The target is Enhancer of rudimentary homolog, from Cyanidiaceae.

Target sequence: MTHTVLLLQTGASKNTRTYFDYESTPEMVEGVCRLYEQGVRLAQPGQTHIEYDVADLYRFVDQLPDCGVLTYDTEARMYRPHNKQWLKEQCYRHLKAKAK

Starting minibinder sequence: RLRPIDVELRRDDDGRPYVRIPPRSLAIVWFGDNAVAAFPYDGANRSFSLSSDDETVSVRAFVEDGDVYVRLDMPEDEALDVDIDVVELPESQ

Every structure and binding outcome described here is a computational prediction, not a measurement.

## Variant 1: R1E/L2F

Swapping R1E/L2F into the binder's N-terminal loop is predicted to be deleterious. Glu1 hydrogen-bonds to target Thr18, whereas Arg1 lies against target Phe20. Phe2 reaches target Val5 but loses the backbone hydrogen bond between Leu2 and target Tyr19, which may help anchor the terminus. The starting design remains the reference, the best design so far, on which each new variant is built.

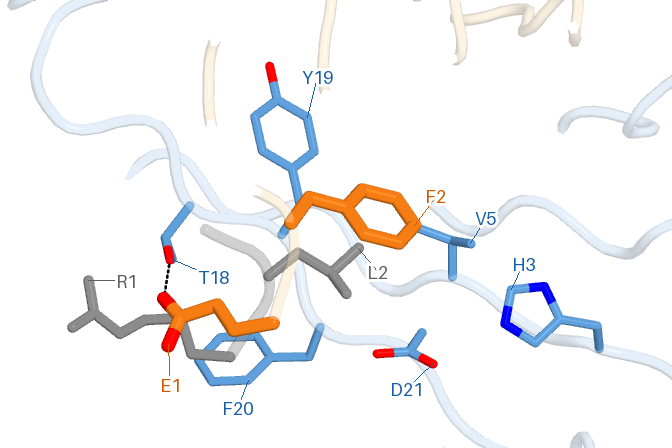
R1E/L2F near target Thr18, Tyr19 and Phe20, with old side chains gray, new ones orange and target residues blue. Dashes in these pictures mark polar contacts in a single prediction; the text goes by what most predictions agree on, which may be fewer bonds.

## Variant 2: L26F/A38P/P90A

L26F/A38P/P90A is predicted to be strongly deleterious. In the reference, binder Leu26 and Ala38 meet target Tyr79, and binder Pro90 meets target Asp21. The variant cannot be placed reliably, so its contacts are unknown. Proline lacks a backbone NH and could disrupt strand 4, though that swap is not tested alone.

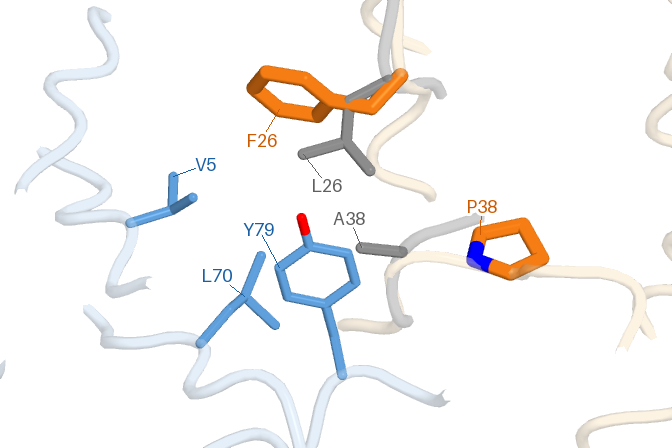
L26F/A38P laid onto the reference pose, beside target Val5, Leu70 and Tyr79.

## Variant 3: D83F/D85F

The strand 8 swaps D83F/D85F are predicted to be deleterious. Both rings touch the target, but the pose shifts. Binder Asp83's salt bridges to target Lys14 and Arg17 disappear, as does Asp85's hydrogen bond to target Tyr19. This basic patch seems better served by carboxylates than by hydrophobic bulk.

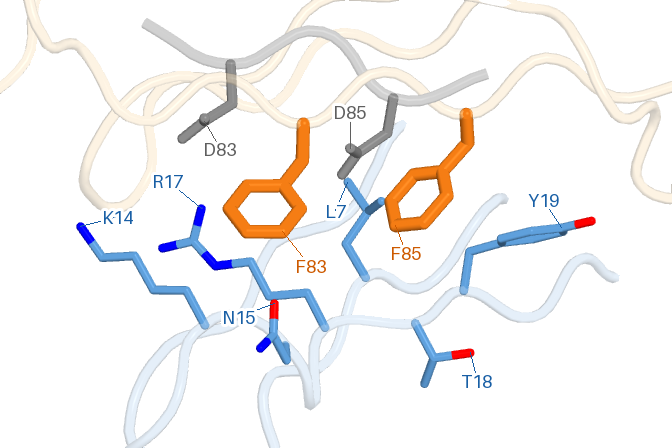
D83F/D85F with target Lys14, Arg17, Thr18 and Tyr19.

## Variant 4: W30R/R46W/L89V

For W30R/R46W/L89V, the predicted effect is deleterious. Binder Trp30, on strand 3, spans target Leu7, Arg17, Tyr19 and Asp66. Arg30 forms a salt bridge with that aspartate, but loses the tyrosine and brings positive charge close to target Arg17, probably a poor exchange. Binder Trp46 also trades hydrogen bonds to the target backbone for contact with target Met78, while position 89 stays peripheral.

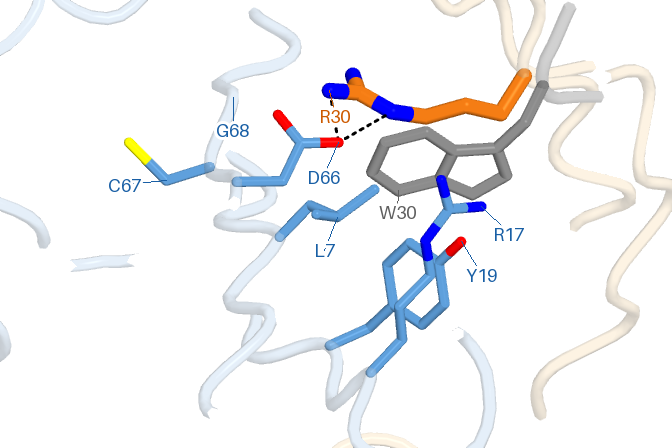
W30R among target Leu7, Arg17, Tyr19 and Asp66.

## Variant 5: I28V/V36F/G43N

I28V/V36F/G43N is predicted to be beneficial and becomes the reference. On binder strand 4, Val36 reaches only target Leu7, while Phe36 extends to Cys67 and Gly68. A glycine leaves the backbone exposed, which may suit a flat ring. In a binder loop, Asn43 adds hydrogen bonds to the backbone of target Ala76 and Arg77, where Gly43 has no lasting contact. Val28 retains contact with target Tyr19. Either the new packing or the new bonds could drive the gain.

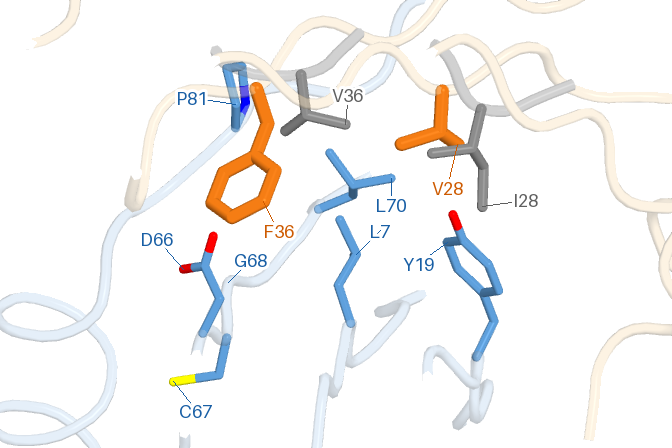
I28V/V36F beside target Leu7, Tyr19, Cys67 and Gly68.

## Variant 6: N34W/N43M/P90H

The loop swaps N34W/N43M/P90H are predicted to be strongly deleterious. Binder Asn34 hydrogen-bonds to target Asp66, Cys67 and Lys84; in a shifted pose, Trp34 lies instead by target Met78 and Tyr79. Met43 loses the asparagine's hydrogen bonds, and position 90 moves from target His3 to Asn15 and Thr18. Replacing small polar residues with bulky ones plausibly unseats the binder.

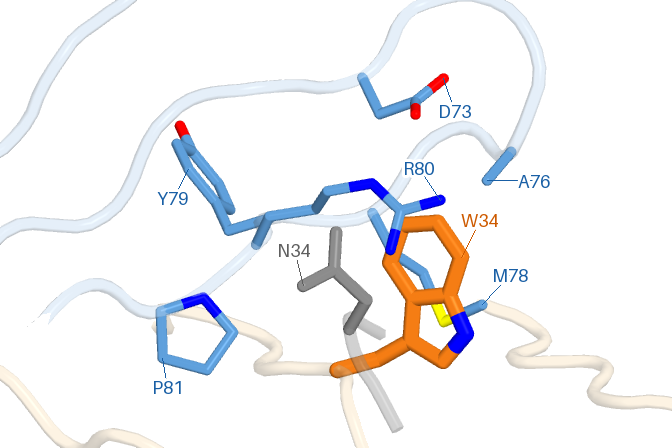
N34W near target Met78, Tyr79 and Arg80, with the old binder laid onto the new pose.

## Variant 7: L2V/A38I/D83S

A strongly deleterious effect is predicted for L2V/A38I/D83S. The binder's shorter Val2 no longer reaches target Val5, and Ser83 offers only a hydrogen bond to target Arg17 in place of salt bridges. Ile38 adds contact with target Tyr79, but nearby binder Phe36 leaves target Leu7. The cost may combine lost charge pairing with disturbed packing.

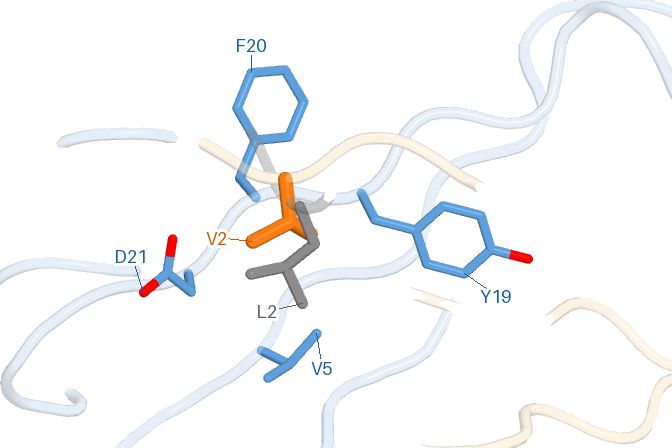
L2V beside target Val5, Tyr19 and Asp21.

## Variant 8: R11L/D33E/P40N

Together, R11L/D33E/P40N are predicted to be beneficial, and all are carried forward. Binder Pro40 only grazes the target, whereas Asn40 hydrogen-bonds to the backbone of target Arg77 and rests against Tyr79. Binder Asp33 sits close to target Asp66, and the longer Glu33 may let those negative charges separate. Position 11, on strand 1, makes no lasting contact either way, so the loop swaps are the likelier contributors.

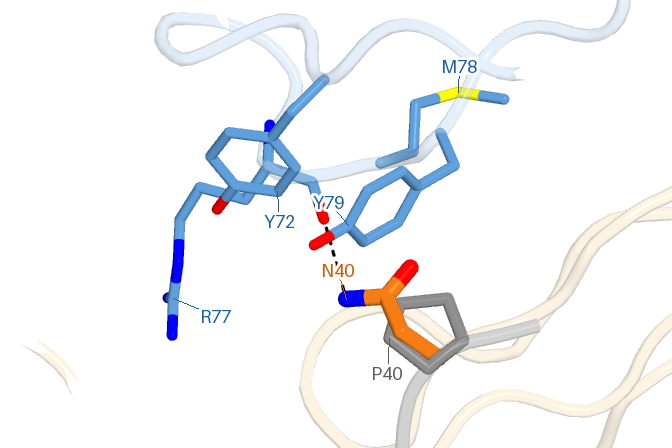
P40N beside target Arg77, Met78 and Tyr79.

## Variant 9: G32L/E33P/R46V

G32L/E33P/R46V is predicted to be deleterious. Binder Leu32 presses a nonpolar side chain against target Asp66, which Gly32 merely brushes, and Pro33 remains marginal while probably stiffening the loop. On strand 5, Val46 loses Arg46's contact with target Met78. Either the altered loop or the shorter reach could be responsible.

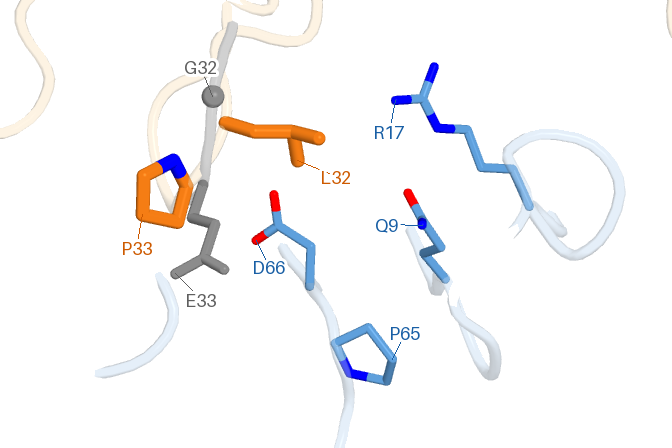
G32L/E33P near target Pro65 and Asp66.

## Variant 10: F36E/D81W/V87I

The prediction for F36E/D81W/V87I is strongly deleterious. Binder Glu36 abandons the surface around target Leu7 and Gly68, where a carboxylate would be costly to bury, especially beside target Asp66. Trp81 gives up Asp81's salt bridge with target Lys14 and finds no steady replacement. Ile87 touches target Tyr19 just as valine does.

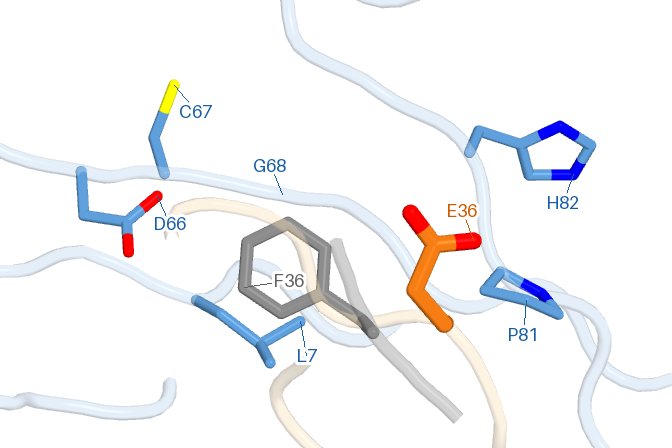
F36E with target Leu7, Asp66, Gly68 and Pro81.

## Variant 11: L2I/F36Y

L2I/F36Y is predicted to be deleterious. Binder Tyr36 keeps the phenylalanine's contacts and adds hydrogen bonds to target Asp66 and Cys67, while Ile2 loses target Val5, as Val2 does. A β-branched residue may fit position 2 poorly, or the new bonds may not repay stripping water from the hydroxyl. Extra hydrogen bonds do not guarantee a better design.

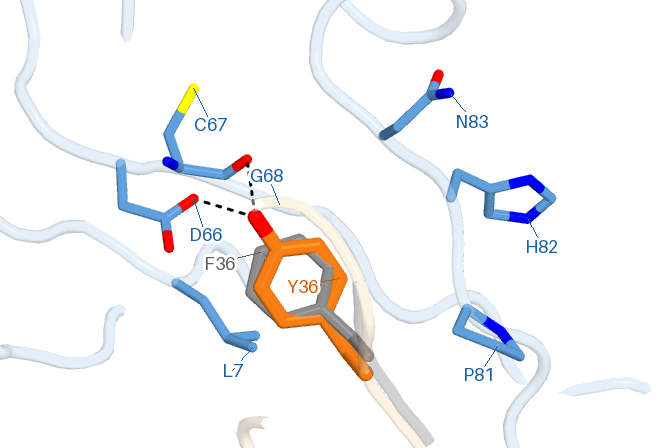
F36Y beside target Leu7, Asp66, Cys67 and Gly68.

## Variant 12: F36Q/A37P

On strand 4, F36Q/A37P is predicted to be strongly deleterious. Binder Gln36 leaves the phenylalanine's site for target His82 and Asn83. Pro37 reaches target Leu7, unlike Ala37, but binder Asn40 loses its hydrogen bond to target Arg77. Removing the ring and putting proline in a strand are both plausible causes.

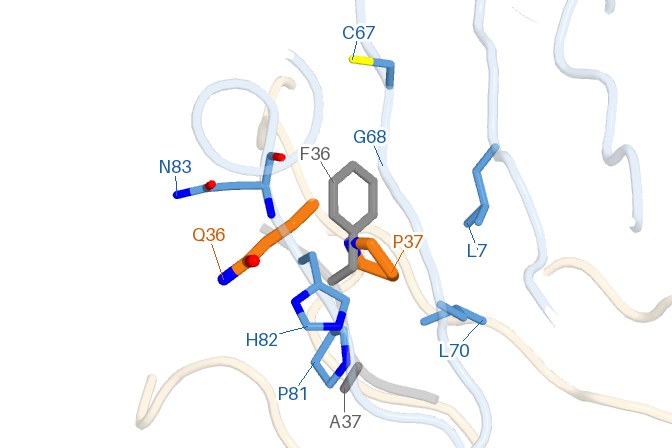
F36Q/A37P with target Leu7, His82 and Asn83.

## Variant 13: N34W/F36V/F48L

Combining N34W/F36V/F48L is predicted to be strongly deleterious. The pose shifts, and neither Trp34 nor Val36 holds the region around target Asp66 that the reference engages. Binder Leu48 only skims target Met78, against which Phe48 rests. New contacts from binder Ala37 and Phe39 apparently fail to compensate.

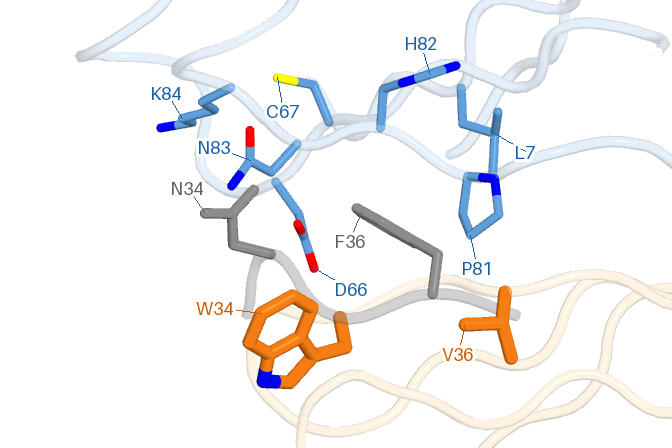
N34W/F36V near target Leu7, Asp66 and Asn83.

## Variant 14: F36M/D42A/D81F

A deleterious effect is predicted for F36M/D42A/D81F. Binder Met36 retains target Leu7 and Gly68 but not Asp66 or Cys67, suggesting that a flexible hydrophobic chain only partly replaces the ring. Phe81 also forfeits the salt bridge to target Lys14, and Ala42 loses a glancing contact with target Arg77.

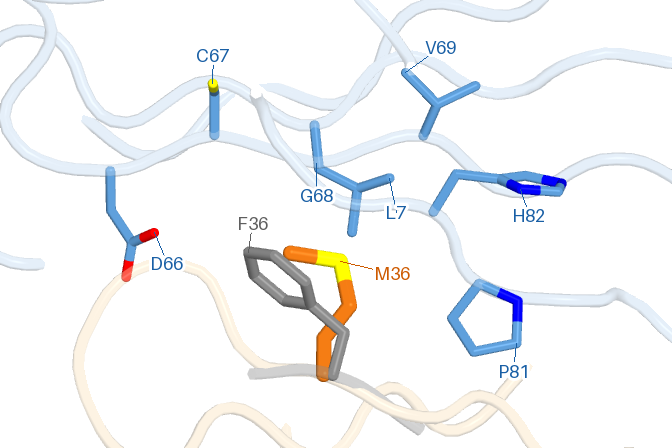
F36M beside target Leu7, Asp66, Cys67 and Gly68.

## Variant 15: V28I/E33D/F36V

V28I/E33D/F36V restores starting residues and is predicted to be strongly deleterious. In a shifted pose, binder Val36 and Asp33 have no stable partners, and Ile28 exchanges target Leu7 for Leu70. Binder Asn34 also loses its hydrogen bonds to target Asp66 and Lys84. This fits the idea that Phe36 helps seat the neighboring loop, without isolating its role.

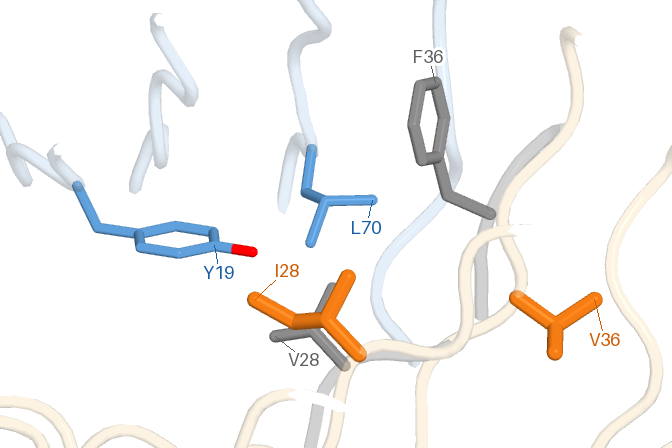
V28I/F36V with target Tyr19 and Leu70, the old binder laid onto the new pose.

## Variant 16: L11R/E33D/N43G

The reversions L11R/E33D/N43G are predicted to be strongly deleterious. Binder Gly43 loses Asn43's hold on target Ala76, Arg77 and Met78, while Arg11 and Asp33 make no lasting contact. The pose shifts, and binder Phe36 comes away from target Leu7. The ring alone therefore seems insufficient to maintain the pose.

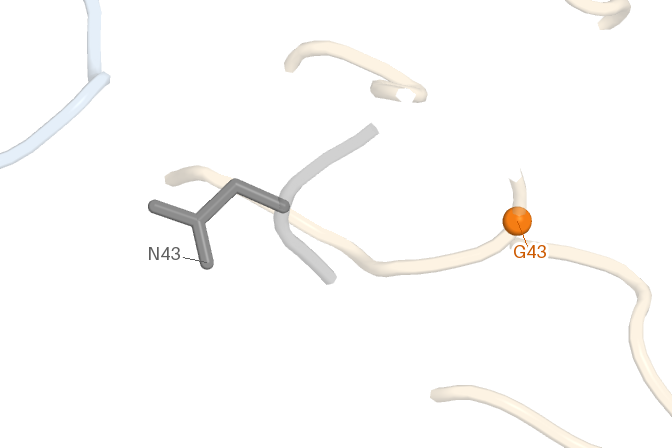
N43G with the old binder laid onto the new pose and no target residue near enough to draw.

## Variant 17: N34G/V63A

N34G/V63A is predicted to be beneficial, giving a new reference. Binder Gly34 keeps the backbone hydrogen bond to target Asp66 but sheds contacts with Asn83 and Lys84. Position 63, on strand 6, has no steady target partner before or after. Binder Arg46 replaces Asn43 in bonding to target Ala76, and binder Asn40 loses its contacts. These changes do not readily explain the gain; glycine might relieve strain in the loop.

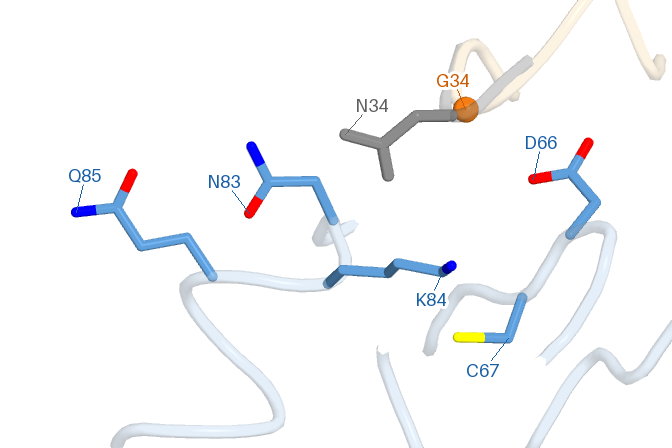
N34G near target Asp66, Asn83 and Lys84.

## Variant 18: L26F/P90A

For L26F/P90A, the predicted effect is strongly deleterious. Binder Leu26 rests against target Tyr79, whereas Phe26 meets target Val5 and Leu70. Ala90 loses Pro90's contacts with target His3 and Asp21. Binder Val28, Trp30 and Phe36 also lose or change partners, suggesting that bulk on strand 3 disturbs the central packing. These swaps, also present in variant 2, fare poorly here even without A38P.

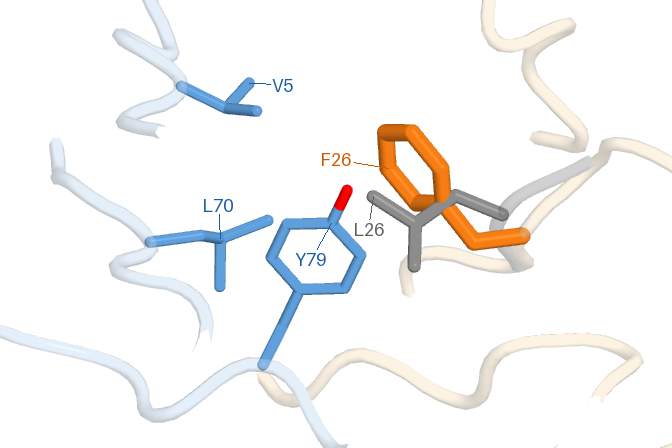
L26F among target Val5, Leu70 and Tyr79.

## The final design

The best design is variant 17, which carries R11L/I28V/D33E/N34G/V36F/P40N/G43N/V63A. It is predicted to be far better than the start, with a confidently modelled interface.

Final sequence: RLRPIDVELRLDDDGRPYVRIPPRSLAVVWFGEGAFAAFNYDNANRSFSLSSDDETVSVRAFAEDGDVYVRLDMPEDEALDVDIDVVELPESQ

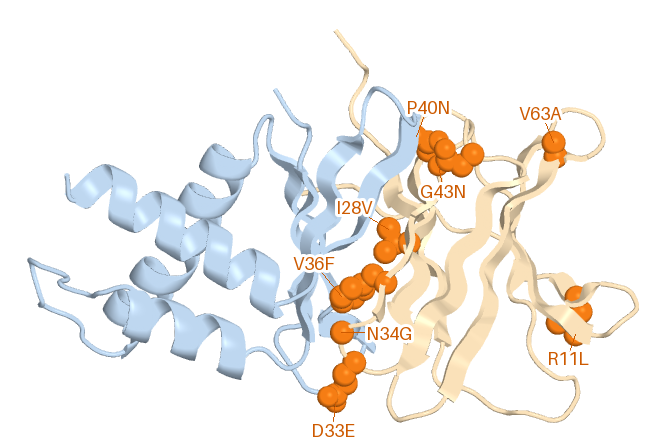
The final complex, with the target pale blue, the binder pale orange and side chains that differ from the start as orange spheres.

## What the predictions favor

The predictions favor an aromatic center, with binder Trp30 between target Leu7, Arg17 and Tyr19, and binder Phe36 across target Leu7 and Asp66 to Gly68. Every variant replacing Phe36 fares worse, although swaps always come in groups, so individual preferences remain inferences. Around this center, modest aliphatic side chains suit the binder: Leu2, Leu26, Val28 and Ala38.

At the edges, the favored binder pairs Asp81 and Asp83 with the target's Lys14 and Arg17 patch, and hydrogen-bonds Asp85 to target Tyr19. Binder Asn43 and Arg46 supply polar groups to the backbone of target Arg77 and Ala76, while binder Asp42 forms a salt bridge with that arginine and Phe48 covers target Met78. Near target Asp66, the best binder loop carries Glu33 and a small Gly34.

The predictions argue against stripping the binder's acidic patch, adding bulk at positions 26 or 34, placing positive charge at 30, making 36 small or polar, and introducing proline into strand 4.